# Side-chain swaps in a minibinder for a Streptomyces inhibitor protein

The target was a peptidase inhibitor family I36 protein from Streptomyces.

Target sequence: MRNIPLRTITFGAAFSAALTLTLSGTAQADGDGDCTDTGNICVYDGTEWGATGGHYDLNDPHSSLAGLDWIGGGTGDVNDDISSMAVRGPYTSCIGFVFWKDTGYSGAWKLGFSYNASPASLDGTIYNNAISSFKKDC

Starting binder sequence: QLPKEMKKDTLYVLREGNTFFVYHGNRIMPFVAEMEPPDEASVVKLYKSMPNPETGERYKVEVL

Predicted starting complex, target first:
């Protein structure tokens, strides 16, 4: 085996620059379609976790869900169109998922889930197709 | 109040005013719904749709 000069060269500034570039890719942003990211909750336009419909991965606060277009199927946006939801990725110890009836974190009701949130169907409830804002609360 | 022994296949709903607390198993880790006016039927129906991750079957729901 040759000595270490190759290791020293590859370890230097070029590797640090590559690490800097990889760190700029924030994989926890909403709407990348990856329901398995840590701390996300995914919402679905169809019941039963919408196998044929659209989904949307939520993490950041949204005072309005309007304009968050369904991913992988469905039509329109998430606003007033959620019929099921699930946490698919790792749970963190400081996650409350809160959904409100109206925009601006307001309205006649809110739902709070702290963990293991997997309702397969909001059908026949006042929550179905009625959620307009979301944020996490620790 | 909560039963002394909570069944693992059952979620327990306790209403206090406009707030529903939903308890699972022998942990005290409530899911919370707050609504005006309160709608118990919607809370029960939502939680009956949740699968138990240990069995894959949907939970039973008992109102206290």
């Amino acid at each position: 085996m040759r000595n270490i000069p190759l290791r020293t060269i590859t370890f230097g500034a070029a590797f640090s620059a590559a690490l800097t570039l990889t760190l700029s890719g924030t994989a926890q942003a909403d709407g990348d379609g990856d329901c398995t990211d840590t701390g996300n909750i995914c919402v679905y336009d169809g019941t039963e976790w919408g196998a044929t419909g659209g989904h949307y991965d939520l993490n950041d606060p949204h005072s309005s869900l309007a304009g968050l277009d369904w991913i992988g199927g469905g039509t329109g946006d998430v606003n007033d169109d959620i019929s099921s939801m699930a946490v698919r990725g790792p749970y963190t110890s400081c996650i409350g998922f809160v959904f409100w009836k109206d925009t601006g974190y307001s309205g006649a009701w809110k739902l709070g889930f702290s963990y293991n949130a997997s309702p397969a169907s909001l059908d026949g409830t006042i929550y179905n197709n009625a959620i307009s804002s979301f944020k996490k609360d620790c | 109040q909560l039963p002394k022994e909570m069944k693992k296949d059952t979620l327990y709903v306790l209403r206090e005013g406009n707030t529903f607390f939903v308890y699972h198993g022998n942990r005290i880790m409530p899911f919370v719904a707050e609504m005006e006016p309160p709608d118990e039927a919607s809370v029960v129906k939502l939680y009956k749709s949740m699968p138990n991750p240990e069995t894959g079957e949907r939970y039973k729901v008992e109102v206290l």

All structures and binding outcomes here were computed, not measured.

## p.Phe31Leu, p.Met35Ser, p.Lys45Gln and p.Tyr59Glu

In the starting binder, the first incumbent, strand residue Phe31 grazed the target's Gly112 to Ser114 and Asn116. Met35 rested on target Trp109 and Tyr127, helical Lys45 lay against target Gly124 and Thr125, and Tyr59 had no lasting contact.

Predicted binding by this candidate trailed the incumbent's badly. No reliable pose emerged, leaving the responsible swap unclear.

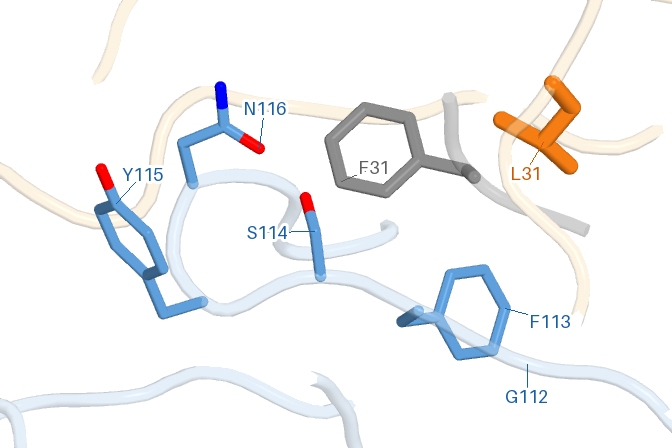
The p.Phe31Leu swap beside target Gly112 to Asn116, with the old side chain gray, the new one orange and target residues blue. Here and below, any dashes link polar atoms that lie close in one sampled model; only those that persist from model to model count as bonds in the text.

## p.Arg27Asp, p.Phe31Leu, p.Lys45His and p.Ser49Asp

Loop residue Arg27 hydrogen-bonded to the target's Tyr115, and helical Ser49 to the backbone of target Ala120 and Ser121. Phe31 and Lys45 sat as before.

This mutant was expected to bind far less avidly than the incumbent. Leu31 met target Asn116 and His45 bonded to target Asp123's backbone, but both new aspartates lost contact. The binder's strand slid along the target's, perhaps because those anchors were gone.

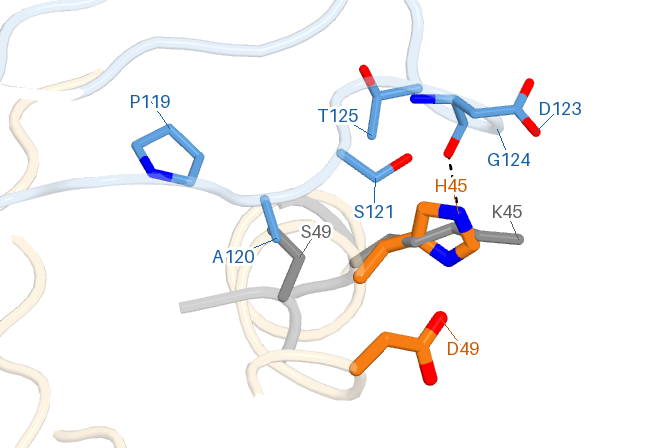
The p.Lys45His and p.Ser49Asp swaps near target Pro119 to Ser121 and Asp123 to Thr125.

## p.Phe31Val, p.Leu46His and p.Met50Tyr

Helical Leu46 nestled among the target's Leu111, Phe113, Pro119, Leu122 and Tyr127. Loop residue Met50 shared that Phe113 and Pro119, while Phe31 touched only lightly.

Together, the swaps sharply lowered predicted affinity, and no dependable pose remained. A polar histidine plausibly suited this hydrophobic patch poorly, though it was not tested alone.

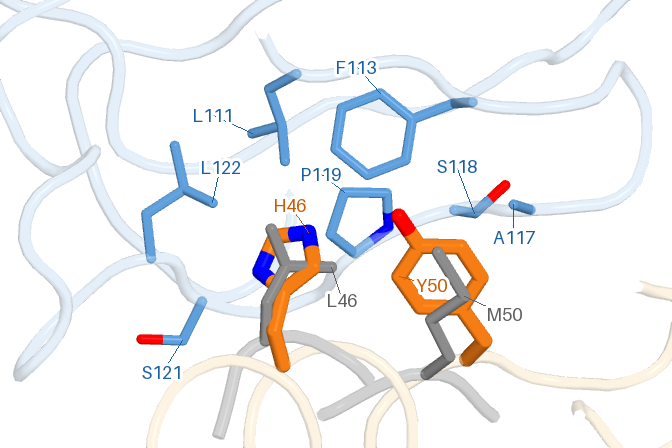
The p.Leu46His and p.Met50Tyr swaps near target Leu111, Phe113, Pro119 and Leu122.

## p.Glu34Asp, p.Met35Leu, p.Val43Tyr and p.Arg58Tyr

Strand residue Glu34 held the target's Lys110 through backbone pairing, packing and a salt bridge. Met35 covered target Trp109 and Tyr127, Val43 brushed the latter, and loop residue Arg58 formed a salt bridge with target Glu48.

The modelled complex appeared less stable than the incumbent's. Both salt bridges vanished, Leu35 kept only target Trp109, and Tyr43 added nothing. Aspartate, a carbon shorter than glutamate, may have been unable to reach the lysine.

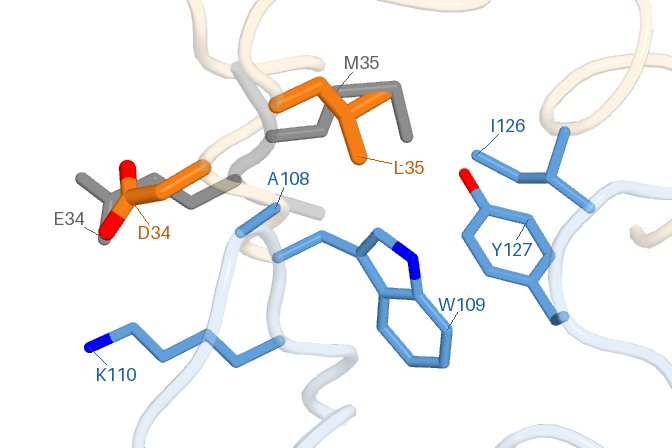
The p.Glu34Asp and p.Met35Leu swaps near target Trp109, Lys110 and Tyr127.

## p.Glu36Leu and p.Arg58Met

Loop residue Glu36 made a backbone hydrogen bond with the target's Ala108, and Arg58 paired with target Glu48.

Predicted binding remained comparable, and the incumbent stayed. Both interactions disappeared, while binder Met35 picked up target Ile126. Either that compensated or the lost contacts mattered little.

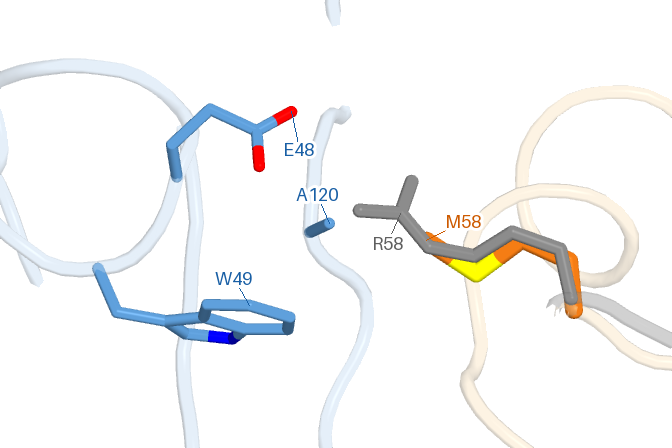
The p.Arg58Met swap near target Glu48, Trp49 and Ala120.

## p.Glu34Asp and p.Ser49Pro

Glu34 gripped the target's Lys110, and Ser49 bonded to the backbone of target Ala120 and Ser121.

This candidate's computed binding fell far behind the incumbent's, with no trustworthy pose. Proline lacks serine's hydroxyl and backbone NH and can distort helices, which may have compounded the shortening at position 34.

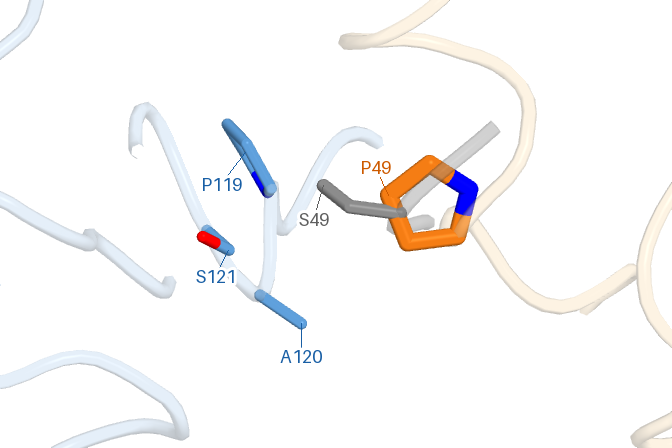
The p.Ser49Pro swap near target Pro119, Ala120 and Ser121.

## p.Met35Glu and p.Lys45Arg

Met35 lay on the target's Trp109 and Tyr127, and Lys45 on target Gly124 and Thr125.

The mutant was predicted to bind more avidly and became the incumbent. Glu35 made packing and backbone contacts with target Ala108. Arg45 kept lysine's partners and also bonded to target Asp123's backbone. Either set of new hydrogen bonds could have helped.

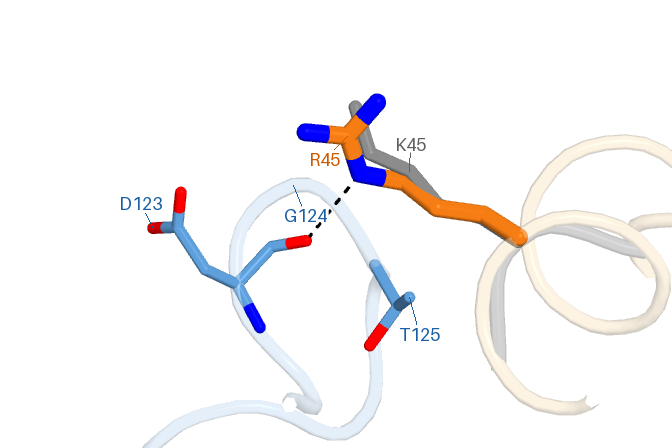
The p.Lys45Arg swap near target Asp123, Gly124 and Thr125.

## p.Val32Tyr, p.Arg45Ala and p.Leu46Ile

Strand residue Val32 now just grazed the target's Lys110. Arg45 spanned target Asp123 to Thr125, and Leu46 sat in the hydrophobic patch.

These swaps lowered predicted affinity. Tyr32 packed against target Lys110, but Ala45 gave up nearly all of arginine's contacts. Ile46 kept leucine's partners, though its branching near the backbone may have suited the helix less well.

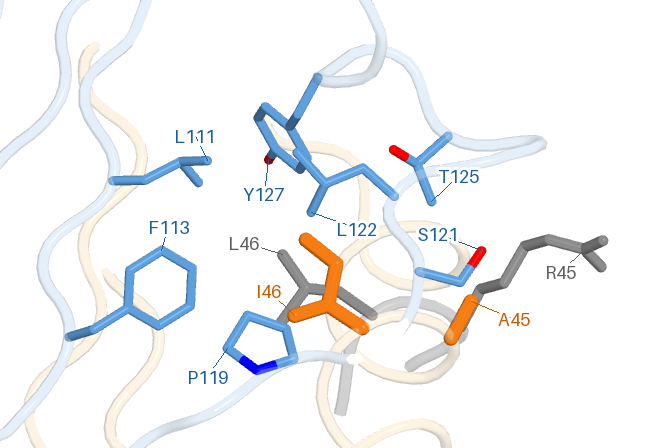
The p.Leu46Ile and p.Arg45Ala swaps near target Phe113, Pro119, Leu122, Thr125 and Tyr127.

## p.Val32Ile and p.Leu46Asn

Val32 skimmed the target's Lys110, while Leu46 pressed on target Phe113, Pro119, Leu122 and Tyr127.

The predicted complex appeared far less stable than the incumbent's and had no convincing pose. The likelier cause was asparagine, whose amide would shed water here with few hydrogen bonds in return.

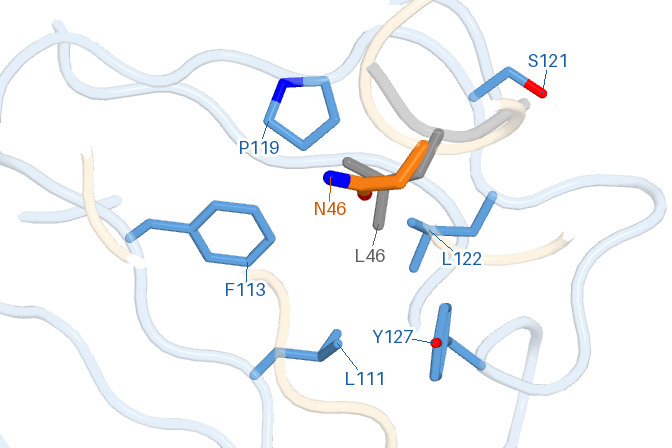
The p.Leu46Asn swap, laid onto the earlier design's pose, near target Phe113, Pro119, Leu122 and Tyr127.

## p.Phe31Val and p.Asp39Gln

In this incumbent, Phe31 packed against the target's Lys110 and Leu111, and loop residue Asp39 against target Ile126.

Predicted binding deteriorated greatly, and the candidate could not be placed reliably. Valine may have offered too little surface to replace the ring, but Gln39 could also have contributed.

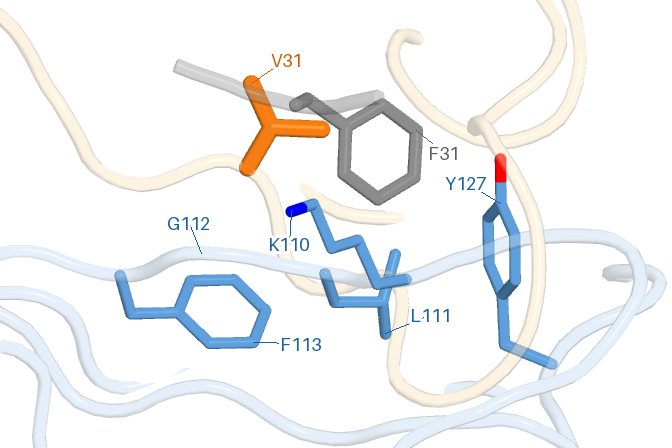
The p.Phe31Val swap, laid onto the earlier design's pose, near target Lys110 to Phe113.

## p.His24Arg, p.Pro37Glu, p.Arg45Lys and p.Tyr47His

Loop residues His24 and Pro37 had no lasting target contact. Arg45 bonded to the target's Asp123, and helical Tyr47 brushed target Gly112 and Phe113.

Computed binding surpassed the incumbent's, so all four swaps were carried forward. Arg24 only grazed target Asn116, Glu37 and His47 made no stable contact, and Lys45 dropped the bond to target Asp123. These contacts did not explain the gain.

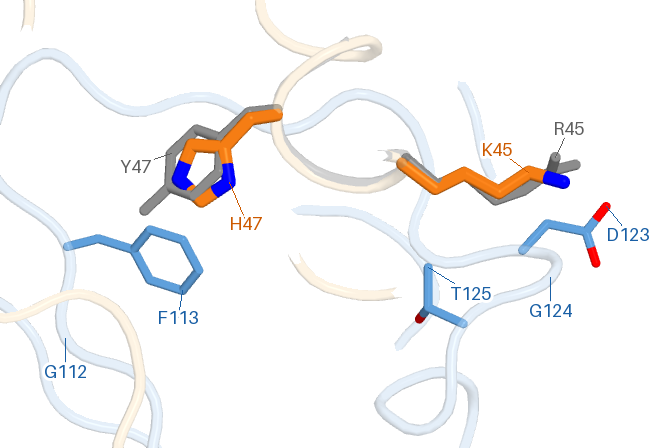
The p.Arg45Lys and p.Tyr47His swaps near target Gly112, Phe113 and Asp123 to Thr125.

## p.Arg27Phe, p.Glu35Lys, p.Ser42His and p.Lys45Tyr

Arg27 skimmed the target's Ser114 and Asn116. Glu35 now rested on target Trp109 and hydrogen-bonded to target Tyr127. Helical Ser42 fitted against target Thr125 and Tyr127 and bonded to Ile126's backbone, with binder Lys45 alongside.

This mutant was expected to bind much less avidly than the incumbent, and it lacked a credible pose. Histidine may have crowded serine's niche, and lysine could not accept a hydrogen bond as glutamate could.

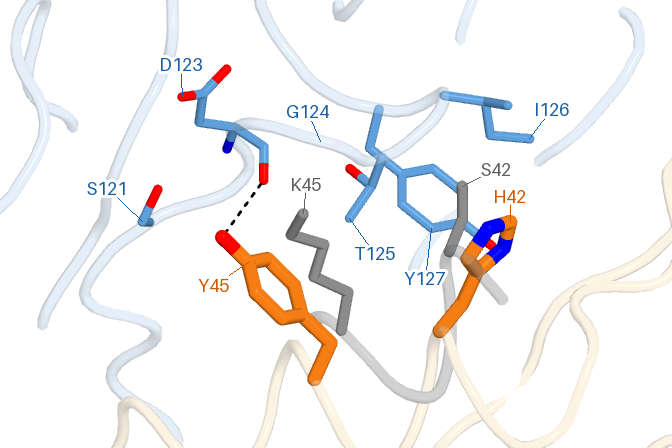
The p.Lys45Tyr and p.Ser42His swaps near target Gly124 to Tyr127.

## p.Gly25Ala, p.Val32Tyr and p.Lys45Ala

Loop residue Gly25 had no lasting contact, Val32 paired backbones with the target's Gly112, and Lys45 lay on target Gly124 and Thr125.

The swaps raised predicted affinity, making this candidate the incumbent. Tyr32 kept the pairing and packed on target Lys110 and Gly112, whose lack of a side chain plausibly left room for a ring. Neither alanine made much contact. Binder Arg24 gained a bond to target Tyr115's backbone, and Phe31 shifted toward target Ser114 and Ala117.

Tyr32 and Ala45 had lost earlier alongside Ile46, which cast suspicion on the isoleucine, although the background also differed.

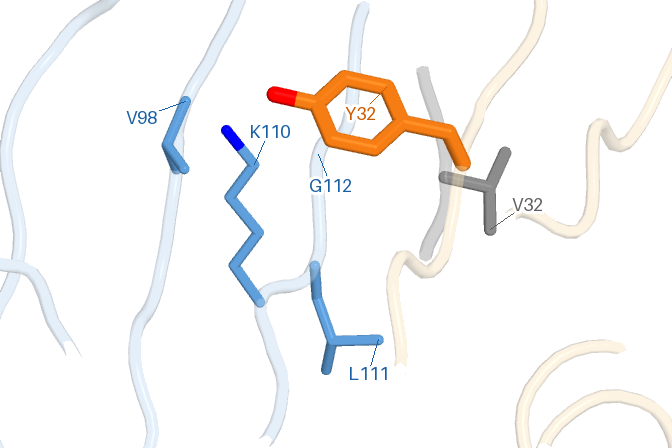
The p.Val32Tyr swap near target Val98 and Lys110 to Gly112.

## p.Phe31Glu and p.Arg58His

Phe31 covered the target's Phe113, Ser114 and Ala117, and Arg58 formed its salt bridge with target Glu48.

The modelled complex appeared less stable than the incumbent's. Glu31 hydrogen-bonded to target Ser114 but lost Ala117, His58 made no contact, and binder Arg24 released target Tyr115. Since Met58 had been tolerated, losing the phenyl ring seemed the likelier cost.

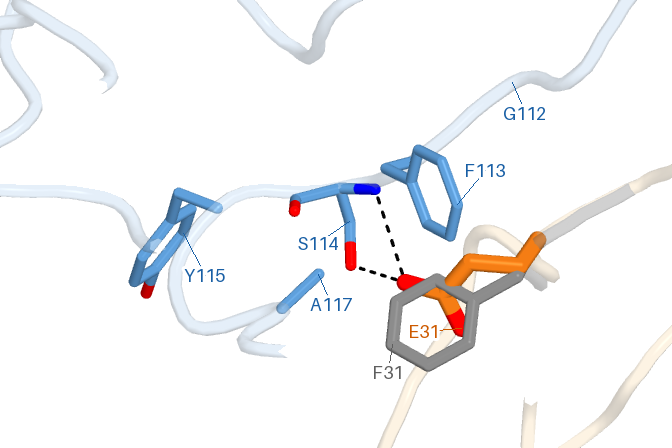
The p.Phe31Glu swap near target Phe113, Ser114 and Ala117.

## p.Ala33Ser and p.Pro51Val

Strand residue Ala33 lightly touched the target's Lys110, Leu111 and Tyr127. Loop residue Pro51 packed against target Trp49 and Ser118.

Predicted binding deteriorated steeply. Ser33 kept the same faint contacts, Val51 retained only target Trp49, and Arg24 again lost its bond. The contact changes were modest for such a drop, so lost loop rigidity or a poorly accommodated hydroxyl may have mattered.

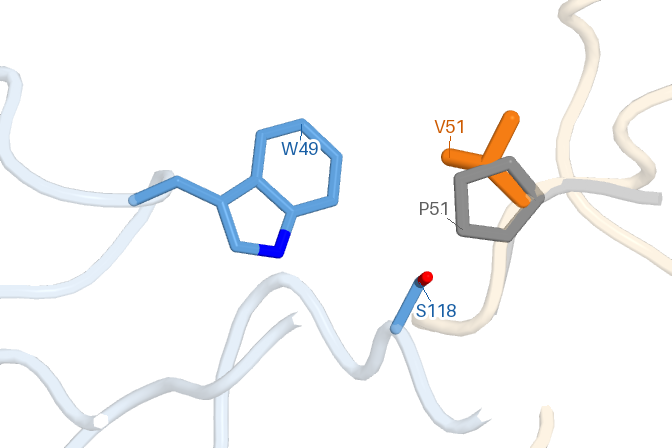
The p.Pro51Val swap near target Trp49 and Ser118.

## p.Phe31Tyr, p.Glu35Arg and p.Leu46Phe

Phe31 lay over the target's Phe113, Ser114 and Ala117, Glu35 engaged target Trp109 and Tyr127, and Leu46 filled the hydrophobic patch.

Predicted binding trailed the incumbent's by a wide margin. Phe46 added target Ala117 to leucine's partners, but Tyr31 and Arg35 were left barely in contact. Binder Met50 lost target Phe113, and Pro30, His47 and Met50 gathered on target Tyr115. The extra bulk may have pushed neighbors out of place.

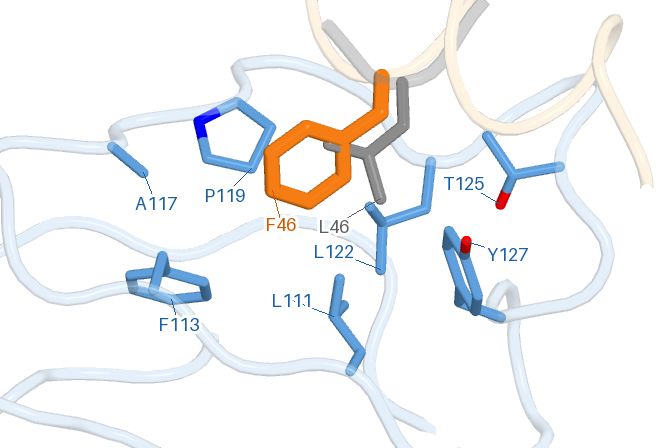
The p.Leu46Phe swap near target Leu111, Phe113, Ala117, Pro119, Leu122 and Tyr127.

## The final design and the target's preferences

The best design carried p.His24Arg, p.Gly25Ala, p.Val32Tyr, p.Met35Glu, p.Pro37Glu, p.Lys45Ala and p.Tyr47His. It was predicted to bind far better than the starting binder, with a confidently modelled interface.

Final sequence: QLPKEMKKDTLYVLREGNTFFVYRANRIMPFYAEEEEPDEASVVALHKSMPNPETGERYKVEVL

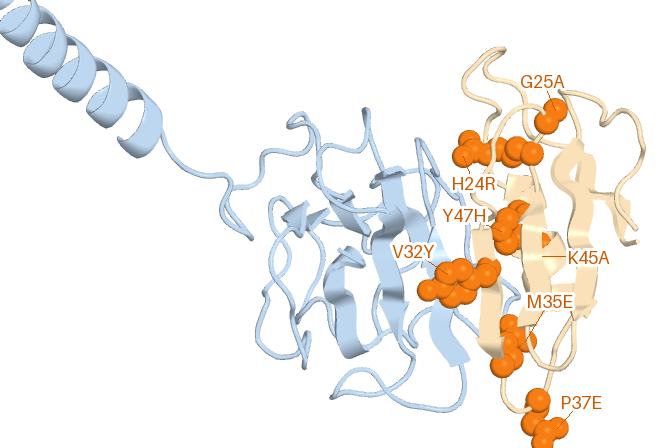
The final complex, with the target pale blue, the binder pale orange and side chains differing from the start as orange spheres.

The predictions favored a binder that paired backbones with the target's Ala108, Lys110 and Gly112, using Glu36, Glu34 and Tyr32. Along that stretch, they favored phenylalanine at binder position 31, an aromatic ring at 32, glutamate at 34 to reach target Lys110, and glutamate at 35 to bond with target Tyr127.

They also favored leucine at binder position 46, supported by Met50, on the hydrophobic patch around target Phe113. Small serines at 42 and 49 bonded to the target's backbone, and Pro51 met target Trp49. Position 45 needed no long side chain, and Arg58's salt bridge seemed dispensable in at least one setting.

Candidates fared worse in the predictions when they replaced Phe31, Leu46 or Pro51, shortened Glu34, put a positive charge at 35, or enlarged either serine. Because every swap came with others, these were patterns rather than isolated effects.